# Side-chain substitutions in a helical minibinder against a Paracoccaceae esterase

The site on this esterase from a Paracoccaceae bacterium mixes aliphatic and aromatic side chains with charged and polar ones on a largely helical surface. A binder must match its shape while compensating for any polar group it takes out of water. The starting design is a 63-residue minibinder with two helices. All structures and binding effects here are computed, and experiments might show otherwise.

Target sequence: MKDFFLDLYRDLIRIIHARLDNSKLEGTENLIEFIHSRAAYVAQTSLYGYLKTRMGRQYVDIFKDEFFAPSLNRAKWELYFACLSDLTVYAISNIVTKSNLTDEEISNKAKFIFDECVARTLNDKCPPVIMTQAKNSFMNRSQITIWANAAIGENAFSLSPETLASSSPVTEQFQELDREIVLNSVRFRWNNIREEFQKRYNRDKILDSWQSG

Starting binder, the first baseline: MKEKLKKILEMAENLYREMKKEMKEGEIESEEIMKKYFKKFLKLRDEFAEADEEDEDEEEEEE

The two are predicted to dock like this:
Amino acid sequence: MKDFFLDLYRDLIRIIHARLDNSKLEGTENLIEFIHSRAAYVAQTSLYGYLKTRMGRQYVDIFKDEFFAPSLNRAKWELYFACLSDLTVYAISNIVTKSNLTDEEISNKAKFIFDECVARTLNDKCPPVIMTQAKNSFMNRSQITIWANAAIGENAFSLSPETLASSSPVTEQFQELDREIVLNSVRFRWNNIREEFQKRYNRDKILDSWQSG
Amino acid sequence: MKEKLKKILEMAENLYREMKKEMKEGEIESEEIMKKYFKKFLKLRDEFAEADEEDEDEEEEEE
């Protein structure tokens, strides 16, 4: 429980470090750094933005959960993995569209990159069952993804909005009202991330690094 | 802009070290310590969000 707060600060520090980095994404290492740091950014800002809105209405209830109960830690990791899944699909799809890579090669590369991002973010506060479920879910997603379609617009960003929306502990009526607001707030946060990726990535250099290695 | 983000980073690193030291020395989960550092975290995150919006609007990599 106390280590949960350490993780929040460490995540913020990581996000700020990544924000100061404007280098081009020209290889697998830079791509991994971008993906995991921006997934953490969207997850943190989305989760705590939603909590900030609710604290004004349910402040006492949050403190009865001992301040950031284990359920909050679970929601943080579930949302992070959903964000990571969405951004990995988006980034890979943009790189591999119109390439000569097979779907199997793309799926294997996507799985590798997802796992490397997980390894950089993972700590002892991540429930093993949540991590295992996230890795298995991404493997299945990577095998069924239509990669050319995933590169278009918001198509890759289907998991993270739903994940935040589904974690709301409210009545059915409020869940419906909050649902559209929550979905759109997460989708809006992805707009800036997509713009940044498009400015920074160098498709040809990344592809070259994959074929030479 | 970049200096604002670097200052916020230094503040975040300092608070992280202070929180880690205070928790280790106490060896207890004090509700007041956790409330104190959570409030500081939220304030610092808000400062980052404001600085990040200014950095995106004002500072461009045009060189």
């Amino acid at each position: 429980m106390k280590d949960f707060f350490l993780d929040l600060y460490r995540d913020l520090i990581r996000i700020i470090h990544a924000r100061l980095d404007n280098s081009k994404l020209e290889g697998t290492e830079n791509l991994i750094e971008f993906i995991h740091s921006r997934a953490a950014y969207v997850a943190q800002t989305s989760l705590y933005g939603y909590l900030k809105t609710r604290m004004g209405r349910q402040y006492v209830d949050i403190f009865k959960d001992e301040f950031f109960a284990p359920s909050l830690n679970r929601a943080k990791w579930e949302l992070y993995f959903a964000c990571l899944s969405d951004l990995t699909v988006y980034a890979i799809s943009n790189i591999v569209t119109k390439s000569n890579l097979t779907d199997e090669e793309i799926s294997n590369k996507a799985k590798f990159i997802f796992d490397e991002c997980v390894a950089r973010t993972l700590n002892d506060k991540c429930p093993p069952v949540i991590m295992t479920q996230a890795k298995n879910s991404f493997m299945n997603r990577s095998q069924i993804t239509i990669w050319a379609n995933a590169a278009i617009g918001e198509n890759a960003f289907s998991l993270s909005p739903e994940t935040l929306a589904s974690s709301s502990p409210v009545t059915e009526q409020f869940q419906e009202l909050d649902r559209e607001i929550v979905l759109n707030s997460v989708r809006f946060r992805w707009n800036n991330i997509r713009e940044e990726f498009q400015k920074r990535y160098n498709r040809d250099k990344i592809l070259d690094s994959w074929q030479s290695g | 802009m970049k200096e604002k983000l670097k200052k916020i980073l230094e503040m975040a690193e300092n608070l992280y070290r202070e929180m880690k030291k205070e928790m280790k020395e106490g060896e207890i989960e004090s509700e007041e310590i956790m409330k104190k550092y959570f409030k500081k975290f939220l304030k610092l995150r808000d400062e980052f969000a404001e600085a990040d919006e200014e950095d995106e609007d004002e500072e461009e990599e045009e060189e």

## 1. K35Y

Binder K35, in helix 2, has no stable contact with the target. With tyrosine in its place, predicted affinity rises. The ring lies against target M1, V60 and D61, a hydrogen bond forms to D61, and the binder shifts, rearranging its helix 1 contacts. The gain probably comes from giving an idle position a broad packing surface. K35Y is carried forward.

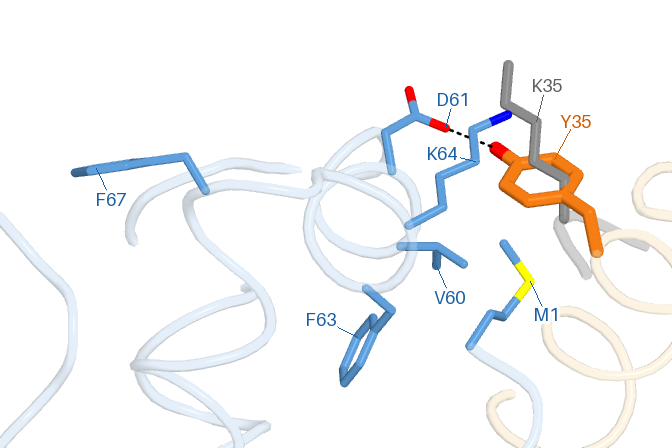
K35Y, with the old side chain in gray, the new one in orange, and target residues including M1, V60 and D61 in blue. In every panel, a dashed line is a polar contact in that particular model; the discussion ignores those that don't recur across predictions.

## 2. L9G

Binder L9, in helix 1, rests against target I13, I16 and H17. Replacing it with glycine is computed to be strongly unfavorable, and the baseline stands. G9 only grazes target I13 and I16, so removing the side chain likely leaves a hydrophobic patch poorly covered. Glycine may also destabilize the helix.

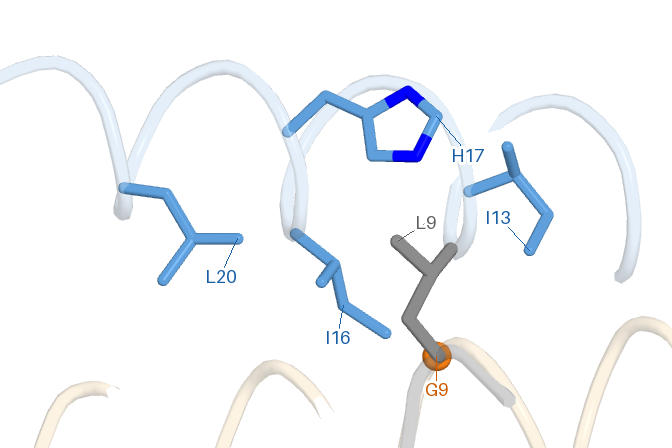
L9G beside target I13, I16, H17 and L20.

## 3. M19Y

Tyrosine replaces binder M19, a helix 1 residue that contacts target F5. Predicted affinity falls sharply, and methionine is retained. The variant cannot be placed reliably on the target, so its contacts are unknown. One possibility is that a rigid ring does not fit where a flexible chain does.

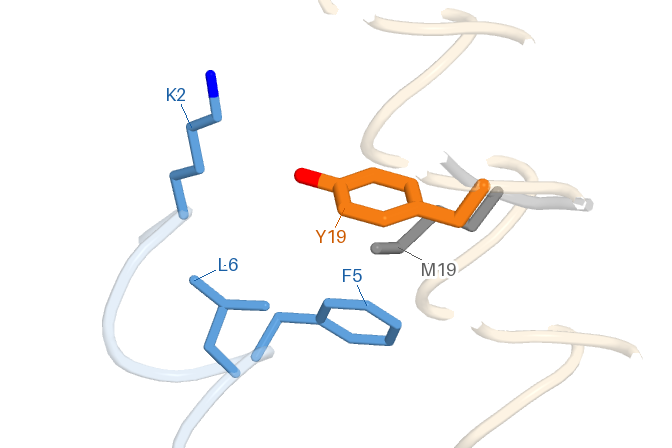
M19Y with target K2, F5 and L6.

## 4. K39N

Binder K39, which reaches from helix 2 to target V60, becomes asparagine. The substitution is expected to reduce affinity and is not kept. N39 still touches target V60, but contacts lapse elsewhere, including binder I8 with target I16 and binder L42 with target Y48. The local contact does not explain the result, although asparagine's low helix propensity may contribute.

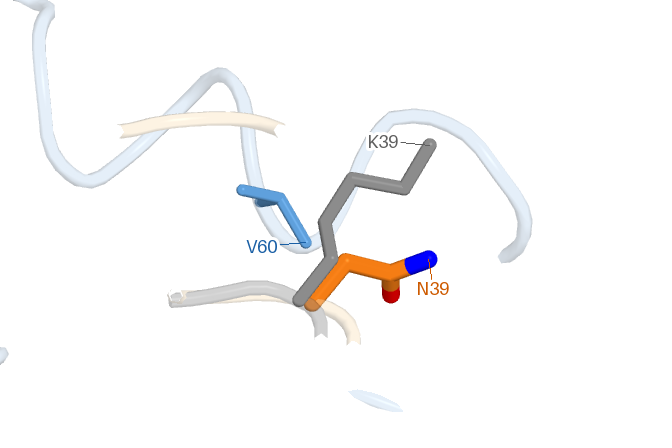
K39N next to target V60.

## 5. L9S

Serine takes the place of binder L9 against target I13, I16 and H17. A large fall in predicted affinity follows, leaving the baseline unchanged. No dependable binding geometry emerges. Like glycine, this small polar residue presumably cannot supply the nonpolar surface that leucine offers the target's isoleucines.

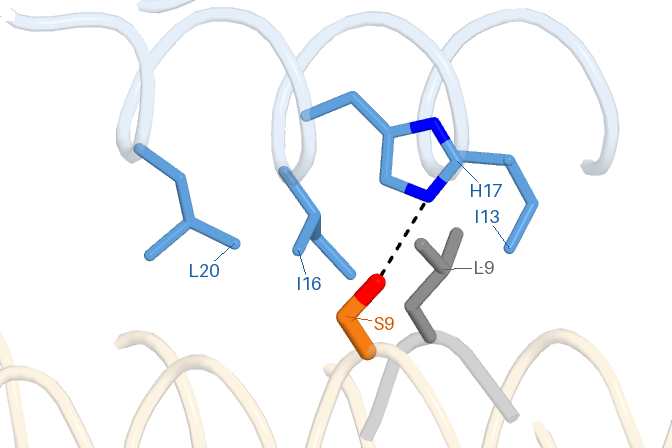
L9S with target I13, I16, H17 and L20.

## 6. L9H

This variant exchanges binder L9, the partner of target I13, I16 and H17, for histidine. The change is computed to be unfavorable, so leucine stays. H9 keeps those neighbors and hydrogen-bonds to target H17, while binder L42 and R45 lose contact with target Y48 and Q44, respectively. Histidine's bulk may explain why it costs less than glycine or serine, but its polar ring seems a poorer match than leucine.

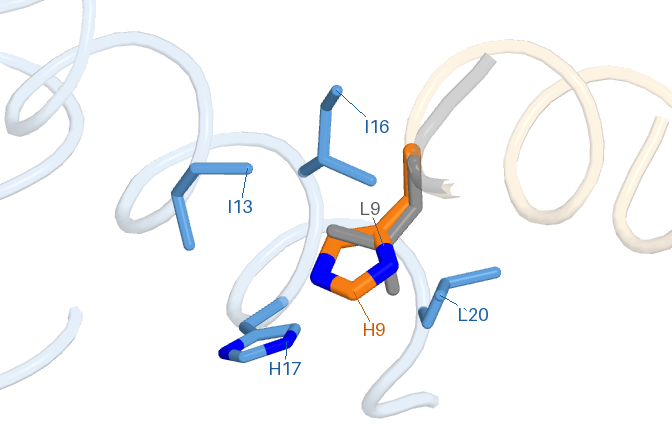
L9H facing target I13, I16, H17 and L20.

## 7. E29K

Binder E29 lies in the loop between the helices and makes no persistent target contact in the baseline. Reversing its charge with lysine leaves predicted affinity about the same, and the substitution is not adopted. K29 is likewise unengaged. Although some contacts change elsewhere, charge at this apparently exposed position seems to matter little.

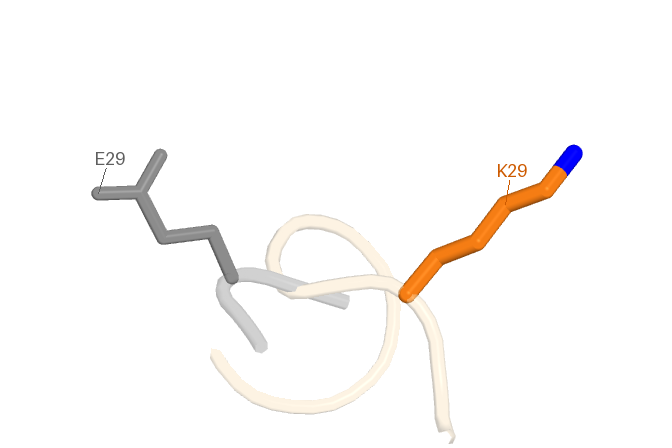
E29K, with the old binder superposed on the new pose and no target residue near enough to be drawn.

## 8. I8V

Valine shortens binder I8, a helix 1 residue touching target I16. The effect is computed to be roughly neutral, and the baseline keeps isoleucine. V8 scarcely reaches target I16, and the binder repositions: its K2 hydrogen-bonds to target N22 and the backbone of target R19, while its Y35 loses the hydrogen bond to target D61. These gains and losses may offset one another.

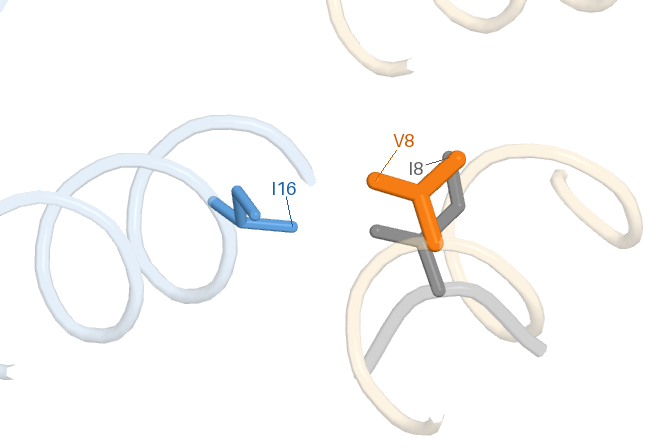
I8V beside target I16.

## 9. L44R

Binder L44, in helix 2, makes marginal contact with target L12. When it becomes arginine, predicted affinity falls, and the variant is set aside. R44 has similarly slight contact with target L12, and binder I8 parts from target I16. The contacts give no clear cause, though an unpaired charge near a nonpolar surface could be costly.

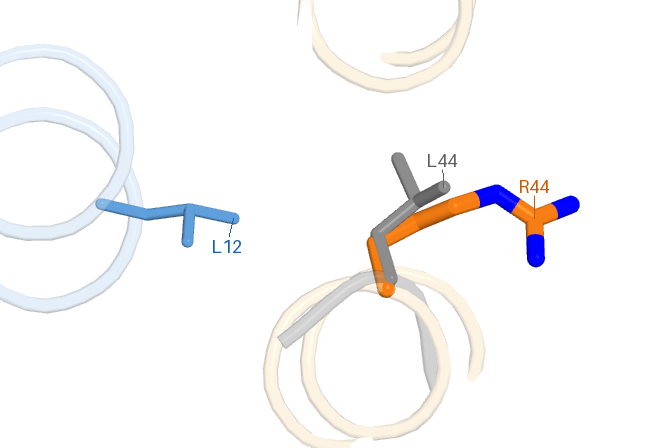
L44R near target L12.

## 10. A49F

Phenylalanine replaces binder A49, a helix 2 residue that just brushes target Y41. This is expected to reduce affinity, so alanine remains. F49 meets target T45, and contacts are redistributed: binder F41 gains target L12, for example, while binder L42 loses target L8. The larger side chain may disturb the seating of the helix more than its own contact repays.

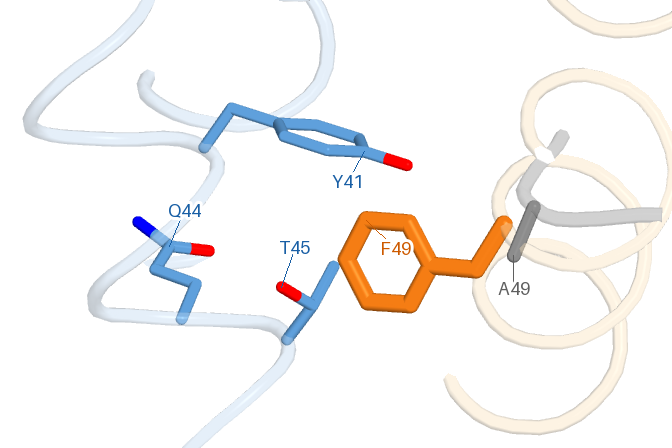
A49F with target Y41, Q44 and T45.

## 11. F38H

Binder F38, in helix 2, sits among target M1, F4, F5, L8 and F63. Histidine here is computed to be highly unfavorable and is not retained. The modelled complex is too uncertain for contacts to be assigned. A smaller, polar ring would plausibly fill this hydrophobic pocket less well and pay a penalty for leaving water.

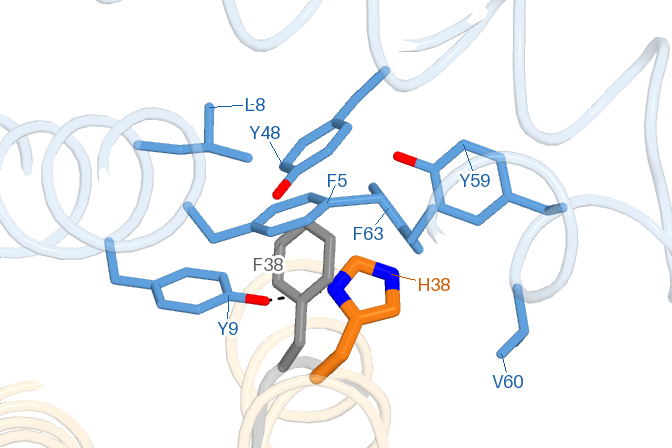
F38H among target residues including F5, L8, Y48 and F63.

## 12. R45F

Binder R45, in helix 2, contacts target L8, Y41 and Q44, with hydrogen bonds to target Q44, T45 and the Y41 backbone. On substitution with phenylalanine, predicted affinity rises markedly. F45 nestles among target L8, L12, I15, Q44 and Y48. Elsewhere, binder Y16 gains contact with target L6, and binder Y35 gives up its hydrogen bond to target D61.

The surroundings of F45 are mostly nonpolar, so burying an aromatic ring is probably worth more than arginine's hydrogen bonds, which require partly desolvating a charge. R45F joins K35Y in the baseline.

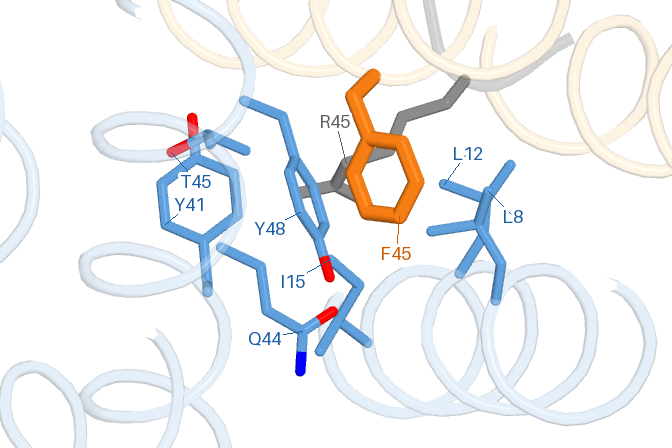
R45F with target residues including L8, L12, I15, Q44 and Y48.

## 13. L9D

Aspartate replaces binder L9, which still covers target I13, I16 and H17 in the new baseline. The substitution is expected to reduce affinity greatly and is discarded. The binder shifts, and D9 loses target I13, touching target I16, H17 and L20 and hydrogen-bonding to H17. That bond is unlikely to repay the cost of placing a carboxylate among aliphatic side chains.

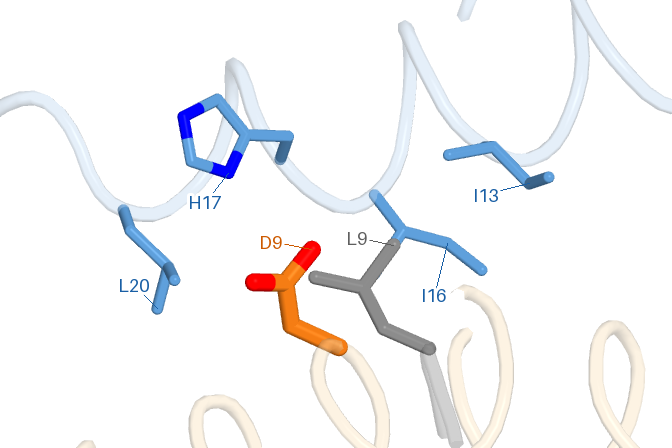
L9D beside target I13, I16, H17 and L20.

## 14. Y16F

Binder Y16, in helix 1, lies against target L6 and Y9. Removing its hydroxyl to give phenylalanine has little effect on predicted affinity, and tyrosine stays in the baseline. F16 keeps the same partners, suggesting that the ring does most of the work. Farther away, binder K39 gains a hydrogen bond to the backbone of target M55, and binder E56 loses its salt bridge to target R19.

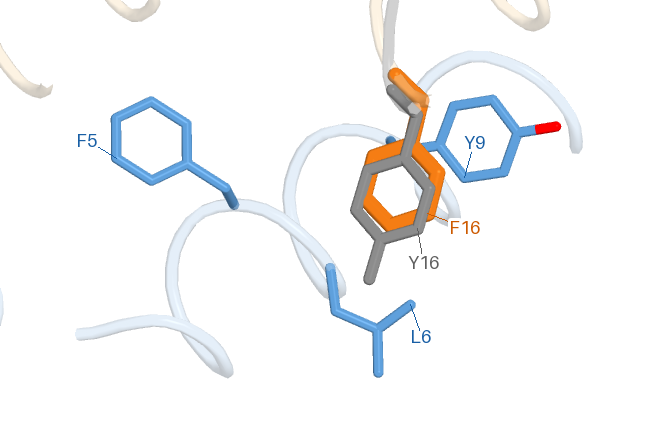
Y16F with target F5, L6 and Y9.

## 15. F45W

Tryptophan enlarges binder F45, which is surrounded by target L8, L12, I15, Q44 and Y48. Predicted affinity falls, so phenylalanine is kept. W45 reaches target D11 and T45 but loses target L8, and the salt bridge from binder D52 to target R38 disappears. The indole may be too large to settle where the phenyl ring does.

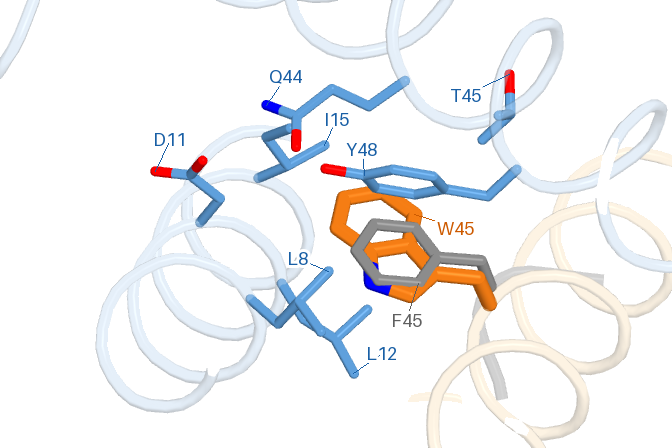
F45W among target residues including L8, D11, L12, I15 and Y48.

## Final design

The best design is K35Y+R45F, with predicted affinity far above that of the start and a confidently modelled interface.

Final sequence: MKEKLKKILEMAENLYREMKKEMKEGEIESEEIMYKYFKKFLKLFDEFAEADEEDEDEEEEEE

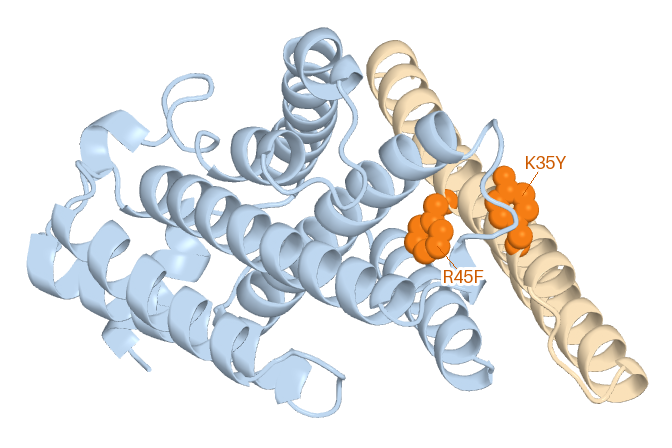
The final complex, with the target in pale blue, the binder in pale orange, and the K35Y+R45F side chains as orange spheres.

## What the target wants from a binder

The predictions favor a closely fitted hydrophobic face. On binder helix 1, this means leucine at position 9 against target I13, I16 and H17, and methionine rather than tyrosine at 19 against target F5. Either tyrosine or phenylalanine serves at 16. On helix 2, they favor tyrosine at 35, which finally lies against target M55, Y59, V60 and F63, and phenylalanine at both 38, near target F4, F5 and F63, and 45, near target L8, L12, I15 and Y48.

Modelled salt bridges border this face, joining binder D46 to target K52, binder D52 to target R19 and R38, binder E56 to target R19, and binder E60 to target K199, although no variant tests them directly. Binder positions 8 and 29 tolerate the substitutions tried.

The predictions disfavor small, polar or charged residues at binder position 9, even when they add a hydrogen bond. They also disfavor histidine at 38, asparagine at 39, arginine at 44, and the added bulk of tryptophan at 45 or phenylalanine at 49.